A nanobody against Halobacteriovorax acylphosphatase

The surface covered by this nanobody comprised one face of a helix, carrying acidic, amide and aliphatic side chains, and a neighboring strand. The target was an acylphosphatase from Halobacteriovorax.

Target sequence: MMMEKSFNVFGKVQGIMFRQTFIRSCHRRKLCAGASNSHENKQMVTCTVSGNEEEIDSLLNDLLNLEKLNSWGARVEKIQELDLVFDLDKHQVTTENVDSFKWSEGVEFYL

Starting nanobody: EVQLVESGGGVVQPGGSLRLSCVASRITYRLYSMAWYRQTPGNQRDWLATIFSSGSTFYADSVKGRFTVSRDNAKNTVYLQMNSLRPEDTALYYCRDIYKGYWGQGTLVTVSS

Structure prediction before any mutation:
Amino acid sequence: MMMEKSFNVFGKVQGIMFRQTFIRSCHRRKLCAGASNSHENKQMVTCTVSGNEEEIDSLLNDLLNLEKLNSWGARVEKIQELDLVFDLDKHQVTTENVDSFKWSEGVEFYL
Amino acid sequence: EVQLVESGGGVVQPGGSLRLSCVASRITYRLYSMAWYRQTPGNQRDWLATIFSSGSTFYADSVKGRFTVSRDNAKNTVYLQMNSLRPEDTALYYCRDIYKGYWGQGTLVTVSS
């Protein structure tokens, strides 16, 4: 069914094309999503996803079990569930605005 | 504080089968996801299979078709049915709540003649 989740991801996730990788993956999976770099913790990104439960399950499984998320070496080491869902519209990068940001054309996405 | 306890490991001949269990005790939250991993000496843990509360299942290519993950939500238990076992399946097998990050202590599987 439909669900919405917010969580923090920890690892090699800032300055390594993680938000583009994550949001483009969510778009391909027909999920609505947002991702924001943490100002306070350079190894943390806050994410929100919304959509089909089975697609969210698939995303979370891949996020945690792929050794590399992209050709630059983005990697999630752990996730922290958040009790409160962060609004999709308030994230830095979203499935609605991902194409409006500059990004490196040479990166290969694996997520 | 939740405890994940694996069982069902043992010694089995090549081509044989084993069923591993992972019981979550002292759980104060809904078990959303559980995954199985294995580890050989000197190597990192390898992901094998995941099952979610929705019933969705995912498998690593190395075990697809041979291993089946299932769950019994009433018992907070997840199973790994391992068929057509090979010597390279010899390892310490762990369960993990991948969303919360908790690990079990492992159960040993040895596949040898």

Numbering is sequential along each chain and follows no antibody scheme. Every structure and binding outcome here was computed, and none was measured.

At the outset, the binder's CDR2 loop lay against the target helix from Glu53 to Asn61, while framework residues Tyr37 and Trp47 met target Asn65. CDR3 reached Leu64 on the helix and Ile79 and Glu81 on the strand. Each trial modified the best design so far, called the template.

Trial 1. Per the model, Y32R+Y99K moved binding downward. In CDR3, binder Tyr99 had rested against target Ile79 and Glu81. Lysine formed a salt bridge with Glu81, but gave up Ile79 and brought its positive charge near target Lys5, which may have outweighed the gain. Position 32, in CDR1, made no lasting contact in either form, although a contribution from it could not be excluded.

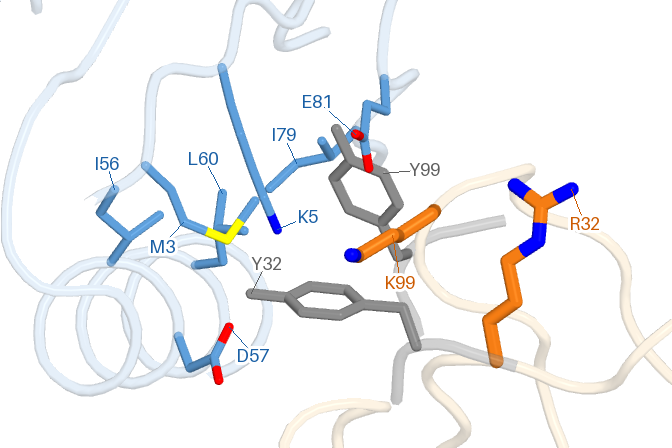
Y32R+Y99K near target Lys5, Ile79 and Glu81, with old side chains in gray, new ones in orange and target residues in blue. In every panel, a dashed line is a polar contact in that particular model; the text counts only contacts that most of the models share.

Trial 2. For F52R+F58G, the predicted verdict was strongly unfavorable. Both CDR2 phenylalanines had covered target Asp57 and Asn61, and Phe58 also touched Ser58. The variant could not be placed reliably on the target. Arginine might have paired with Asp57, but removing both rings probably sacrificed too much close packing.

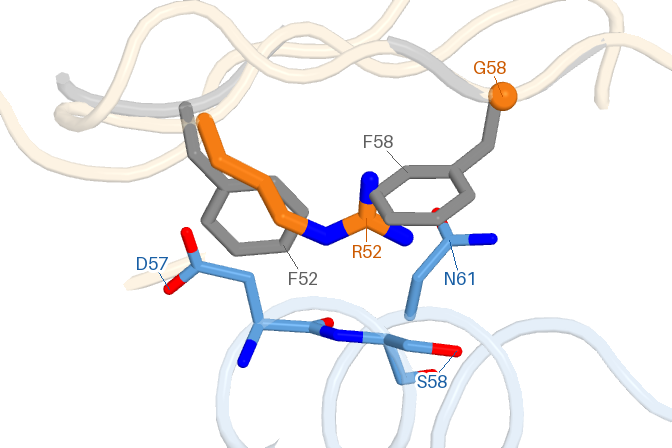
F52R+F58G laid onto the template's pose, with target Asp57, Ser58 and Asn61.

Trial 3. With Y99R present, the binder's modelled hold loosened greatly. The tyrosine's contacts with target Ile79 and Glu81 gave way to an uncertain binding mode. This lone substitution suggested, in keeping with the lysine variant, that a flexible cation was a poor replacement for a ring here, despite the nearby glutamate.

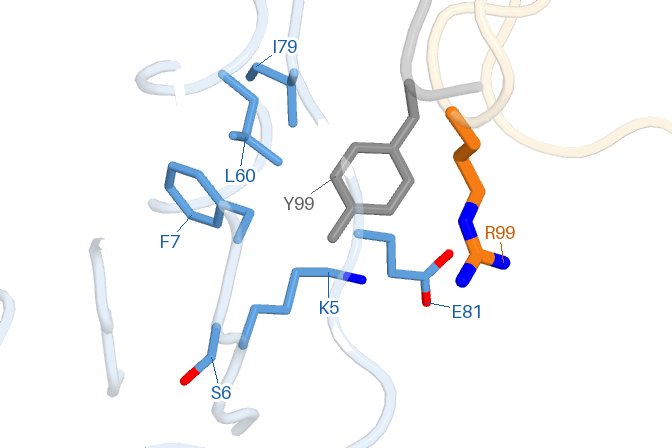
Y99R laid onto the template's pose, with target Lys5, Ile79 and Glu81.

Trial 4. For the binder carrying S53Y+I98L, predicted association was heavily disfavored relative to the template. Ser53 in CDR2 had no persistent partner, whereas Ile98 in CDR3 lay against target Leu64. No dependable complex emerged. Tyrosine's bulk could have disturbed CDR2, or leucine's different branching could have spoiled the CDR3 fit.

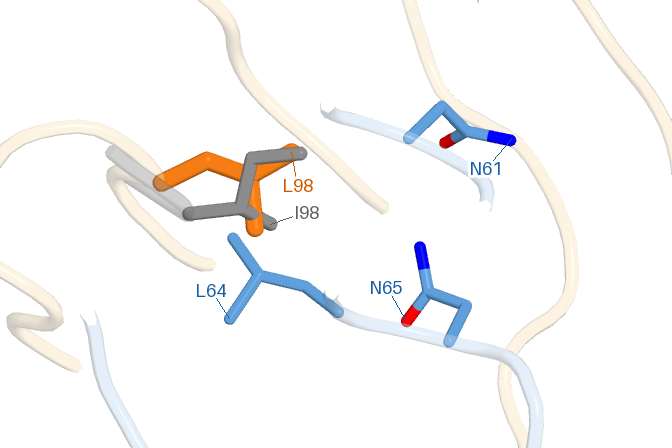
I98L laid onto the template's pose, with target Asn61, Leu64 and Asn65.

Trial 5. The model suggested that K100N enhanced recognition of the target. Neither lysine nor asparagine at this CDR3 position touched the target consistently, so the contacts did not explain the gain. An indirect effect on the loop's shape or charge was possible. The variant became the template.

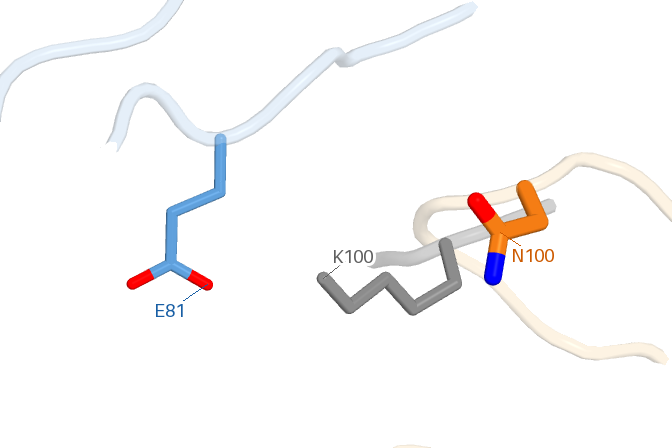
K100N, with target Glu81.

Trial 6. After S54N+F58Q, computed binding fell steeply. Binder Ser54 had touched target Glu53 and hydrogen-bonded to Asp57, while Phe58 spanned Asp57, Ser58 and Asn61. The variant's placement was unresolved. Although amides can form hydrogen bonds, they may have reproduced neither the serine's short reach nor the ring's broad face.

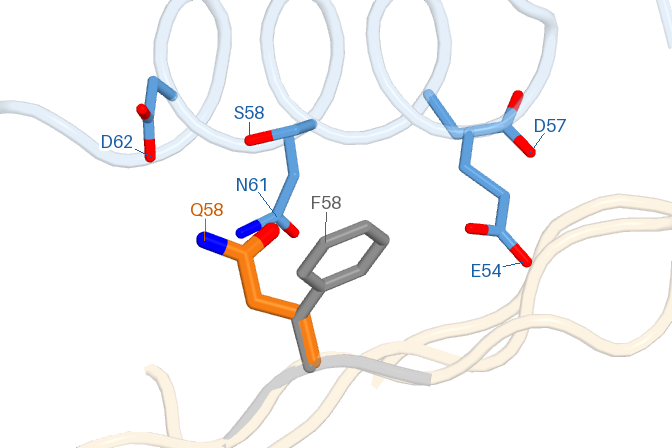
F58Q laid onto the template's pose, with target Asp57, Ser58 and Asn61.

Trial 7. The modelled verdict on T50M+S56D was decidedly unfavorable. In the template's CDR2, Thr50 hydrogen-bonded to target Asn61 and Ser56 to target Asp57. The variant found no convincing orientation. Methionine lacked the threonine's hydroxyl, and aspartate would have set one carboxylate beside another; either could have accounted for the decline.

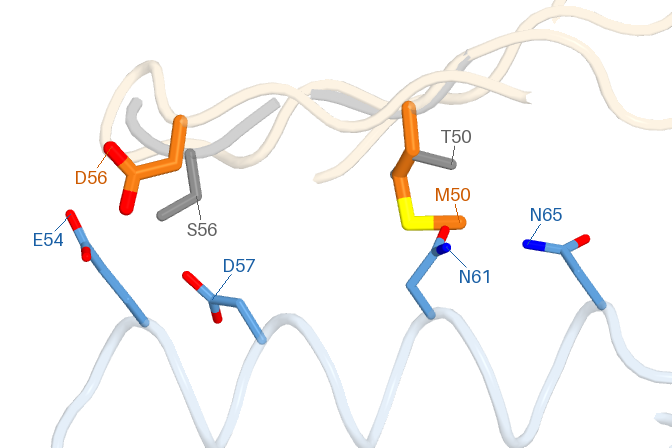
T50M+S56D laid onto the template's pose, with target Glu54, Asp57 and Asn61.

Trial 8. With I98F in place, the predicted hold on the target slackened considerably. Where isoleucine had touched only target Leu64, the ring reached Asn61, Leu64 and Asn65, and binder Tyr32 gained contacts with target Lys5 and Asp57. However, binder Arg96 lost both its packing on Leu64 and its hydrogen bond to the backbone of target Glu77. In this template, accommodating the ring apparently cost more than its added contacts returned.

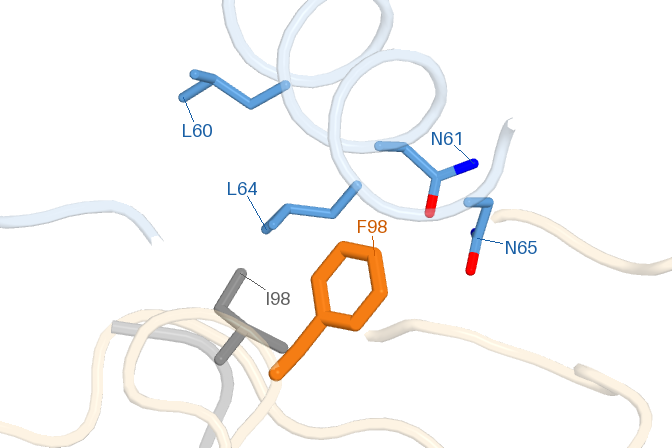
I98F, with target Leu60, Asn61, Leu64 and Asn65.

Trial 9. For the binder carrying Y29D+Y99F, association was predicted to be favored over the template. Position 29 in CDR1 had no regular target contact before or after. Phe99 retained the tyrosine's packing on target Ile79 and Glu81, showing that these contacts needed no hydroxyl, while binder Arg96 lost its hydrogen bond to the Glu77 backbone. A less polar ring may have suited Ile79, but the contacts did not account for the gain, and neither substitution could be credited alone. Both were carried forward.

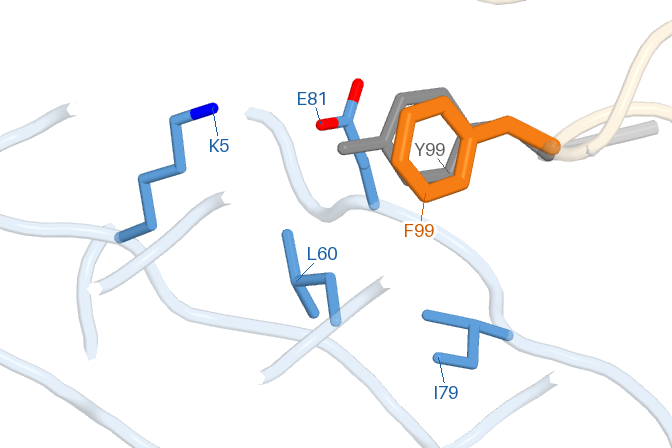
Y99F, with target Lys5, Leu60, Ile79 and Glu81.

Trial 10. The model indicated that S56K+F99V severely hindered recognition. Binder Ser56 had hydrogen-bonded to target Asp57, and Phe99 had covered Ile79 and Glu81. The resulting complex was poorly defined. Lysine was perhaps too long for the serine's place, despite its complementary charge, and valine perhaps too short to cover the strand.

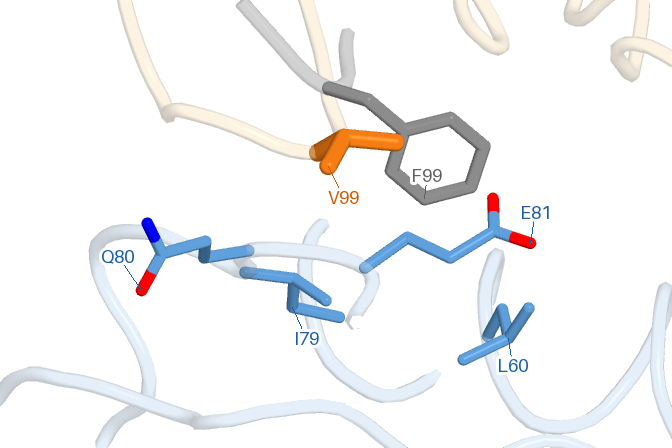
F99V, with target Leu60, Ile79 and Glu81.

Trial 11. Per the model, S54Q+F58N sent binding sharply downward. The substitutions replaced the serine beside target Glu53 and Asp57 and the ring over Asp57, Ser58 and Asn61, leaving no trustworthy pose. Reversing the two amides of trial 6 thus brought no rescue, suggesting that at least one of these CDR2 sites was ill suited to an amide.

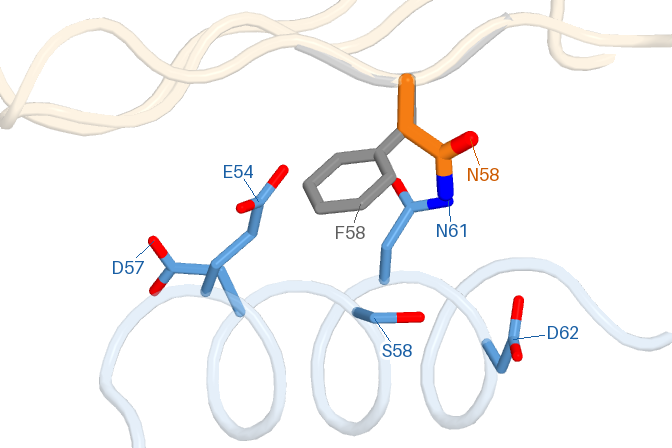
F58N laid onto the template's pose, with target Asp57, Ser58 and Asn61.

Trial 12. For S54D+S56T, the computed verdict was markedly unfavorable. Both binder serines had hydrogen-bonded to target Asp57, and the variant could not be positioned with confidence. Aspartate at 54 would probably have been repelled by Glu53 and Asp57. Threonine kept a hydroxyl at 56, though its extra methyl group may have crowded the site.

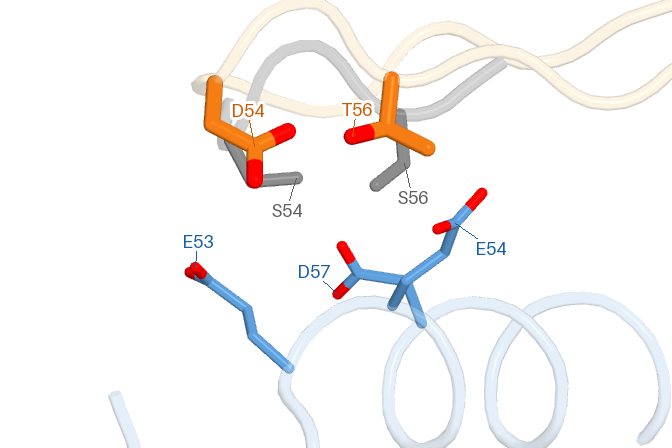
S54D+S56T laid onto the template's pose, with target Glu53, Glu54 and Asp57.

Trial 13. Once I98T was introduced, the binder's expected hold weakened substantially. The smaller, polar threonine only grazed target Leu64, against which isoleucine had packed. Binder Phe99 now reached Leu64 and Tyr32 met target Asp57 and Leu60, but framework Trp47 lost its contact with Asn61. These rearrangements apparently did not make up for the nonpolar surface removed at 98.

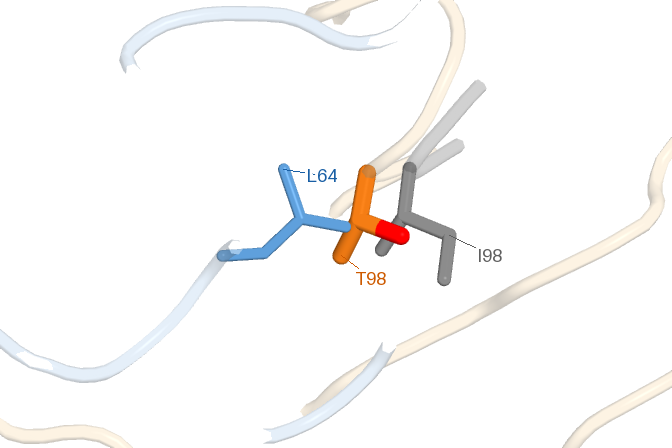
I98T, with target Leu64.

Trial 14. For the binder carrying S54I+S56T, modelled association was strongly disfavored, and the binding geometry was uncertain. Isoleucine could not supply the hydrogen bond from binder position 54 to target Asp57, and would have placed hydrocarbon beside acidic Glu53. Because S56T also occurred in trial 12, the threonine remained a possible cause of both results.

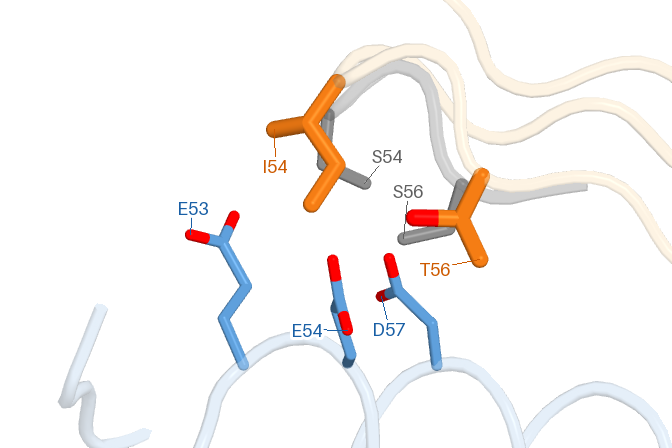
S54I+S56T, with target Glu53, Glu54 and Asp57.

Trial 15. The model suggested that F52L+I98K greatly impaired recognition. In this template, binder Phe52 lay across target Asp57, Leu60 and Asn61, and Ile98 against Leu64. No reliable arrangement was found for the variant. Leucine offered less surface than the ring, and lysine would have brought a charge to a hydrophobic contact; either was a plausible liability.

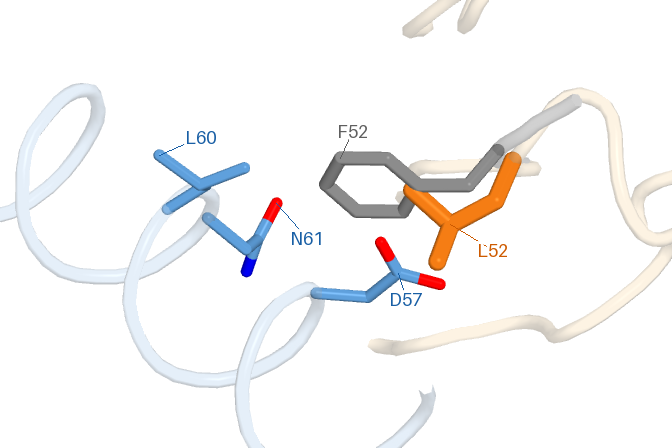
F52L laid onto the template's pose, with target Asp57, Leu60 and Asn61.

Trial 16. Following F58N+F99W, predicted binding dropped far below the template's. The two binder rings had covered the helix at Asp57, Ser58 and Asn61 and the strand at Ile79 and Glu81, respectively; the variant's contacts were indeterminate. Tryptophan may have been too large, but F58N had also accompanied the decline in trial 11 and might have sufficed.

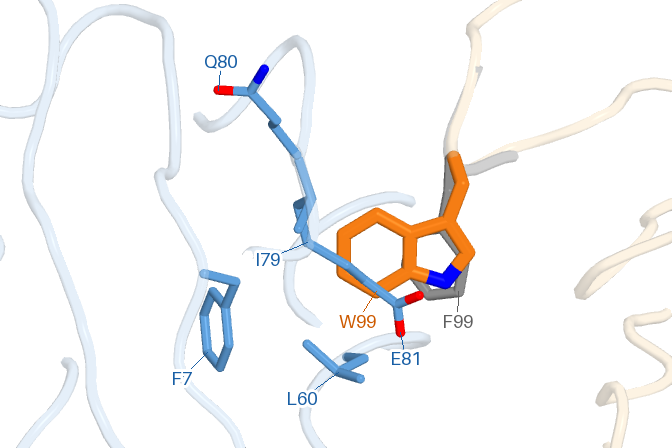
F99W laid onto the template's pose, with target Leu60, Ile79 and Glu81.

Trial 17. For R30S+I98F, the predicted verdict was favorable. Position 30 in CDR1 made no sustained target contact with either side chain. Phe98 extended the isoleucine's Leu64 contact to target Leu60, Asn61 and Ile79, and binder Phe99 also gained Leu60. Unlike in trial 8, the ring at 98 bridged helix and strand, and binder Arg96 touched Leu64 and hydrogen-bonded to the Glu77 backbone. The different fit could have arisen from R30S, the inherited Y29D+Y99F, or their combination. Both new substitutions were retained.

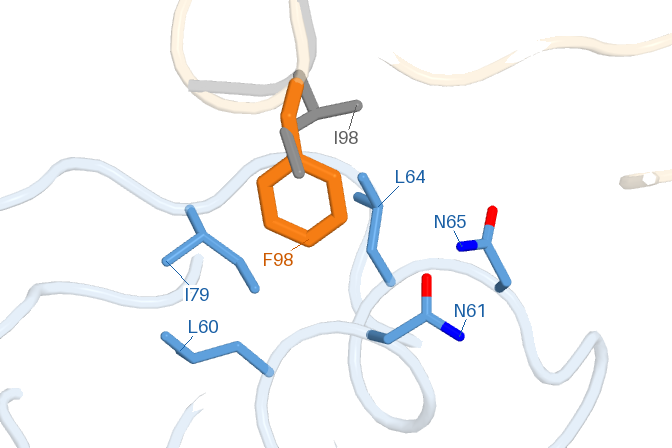
I98F, with target Leu60, Asn61, Leu64 and Ile79.

This variant, Y29D+R30S+I98F+Y99F+K100N relative to the starting nanobody, was the best overall. It was predicted to bind far better than the start, with a confidently modelled interface.

Final nanobody: EVQLVESGGGVVQPGGSLRLSCVASRITDSLYSMAWYRQTPGNQRDWLATIFSSGSTFYADSVKGRFTVSRDNAKNTVYLQMNSLRPEDTALYYCRDFFNGYWGQGTLVTVSS

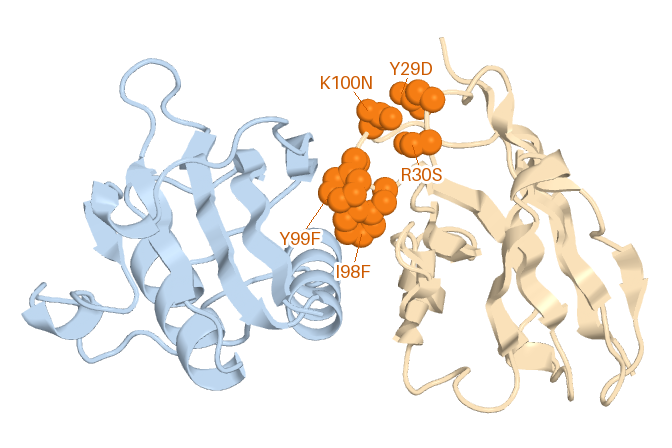
The whole final complex, with the target in pale blue, the binder in pale orange and side chains differing from the start as orange spheres.

Along the target helix, the predictions favored keeping small hydroxyl side chains and aromatic rings: binder Ser54 and Ser56 bonding to Asp57, Thr50 bonding to Asn61, and Phe52 and Phe58 lying over both. Acidic or larger replacements for the serines, and nonaromatic replacements for the rings, accompanied large predicted losses, though always in paired substitutions. Binder Tyr37 and Trp47 at Asn65, and Arg96 at Leu64 and the Glu77 backbone, also carried the interface but were never varied.

Over target Leu60, Leu64 and Ile79, the predictions favored phenylalanines at binder positions 98 and 99, with Phe98 succeeding only alongside Asp29, Ser30 and Phe99. Those CDR1 residues and Asn100 belonged to the preferred design without contacting the target steadily. The predictions argued against a small polar residue at 98 and against replacing the ring at 99 with a positive charge, even one able to pair with Glu81.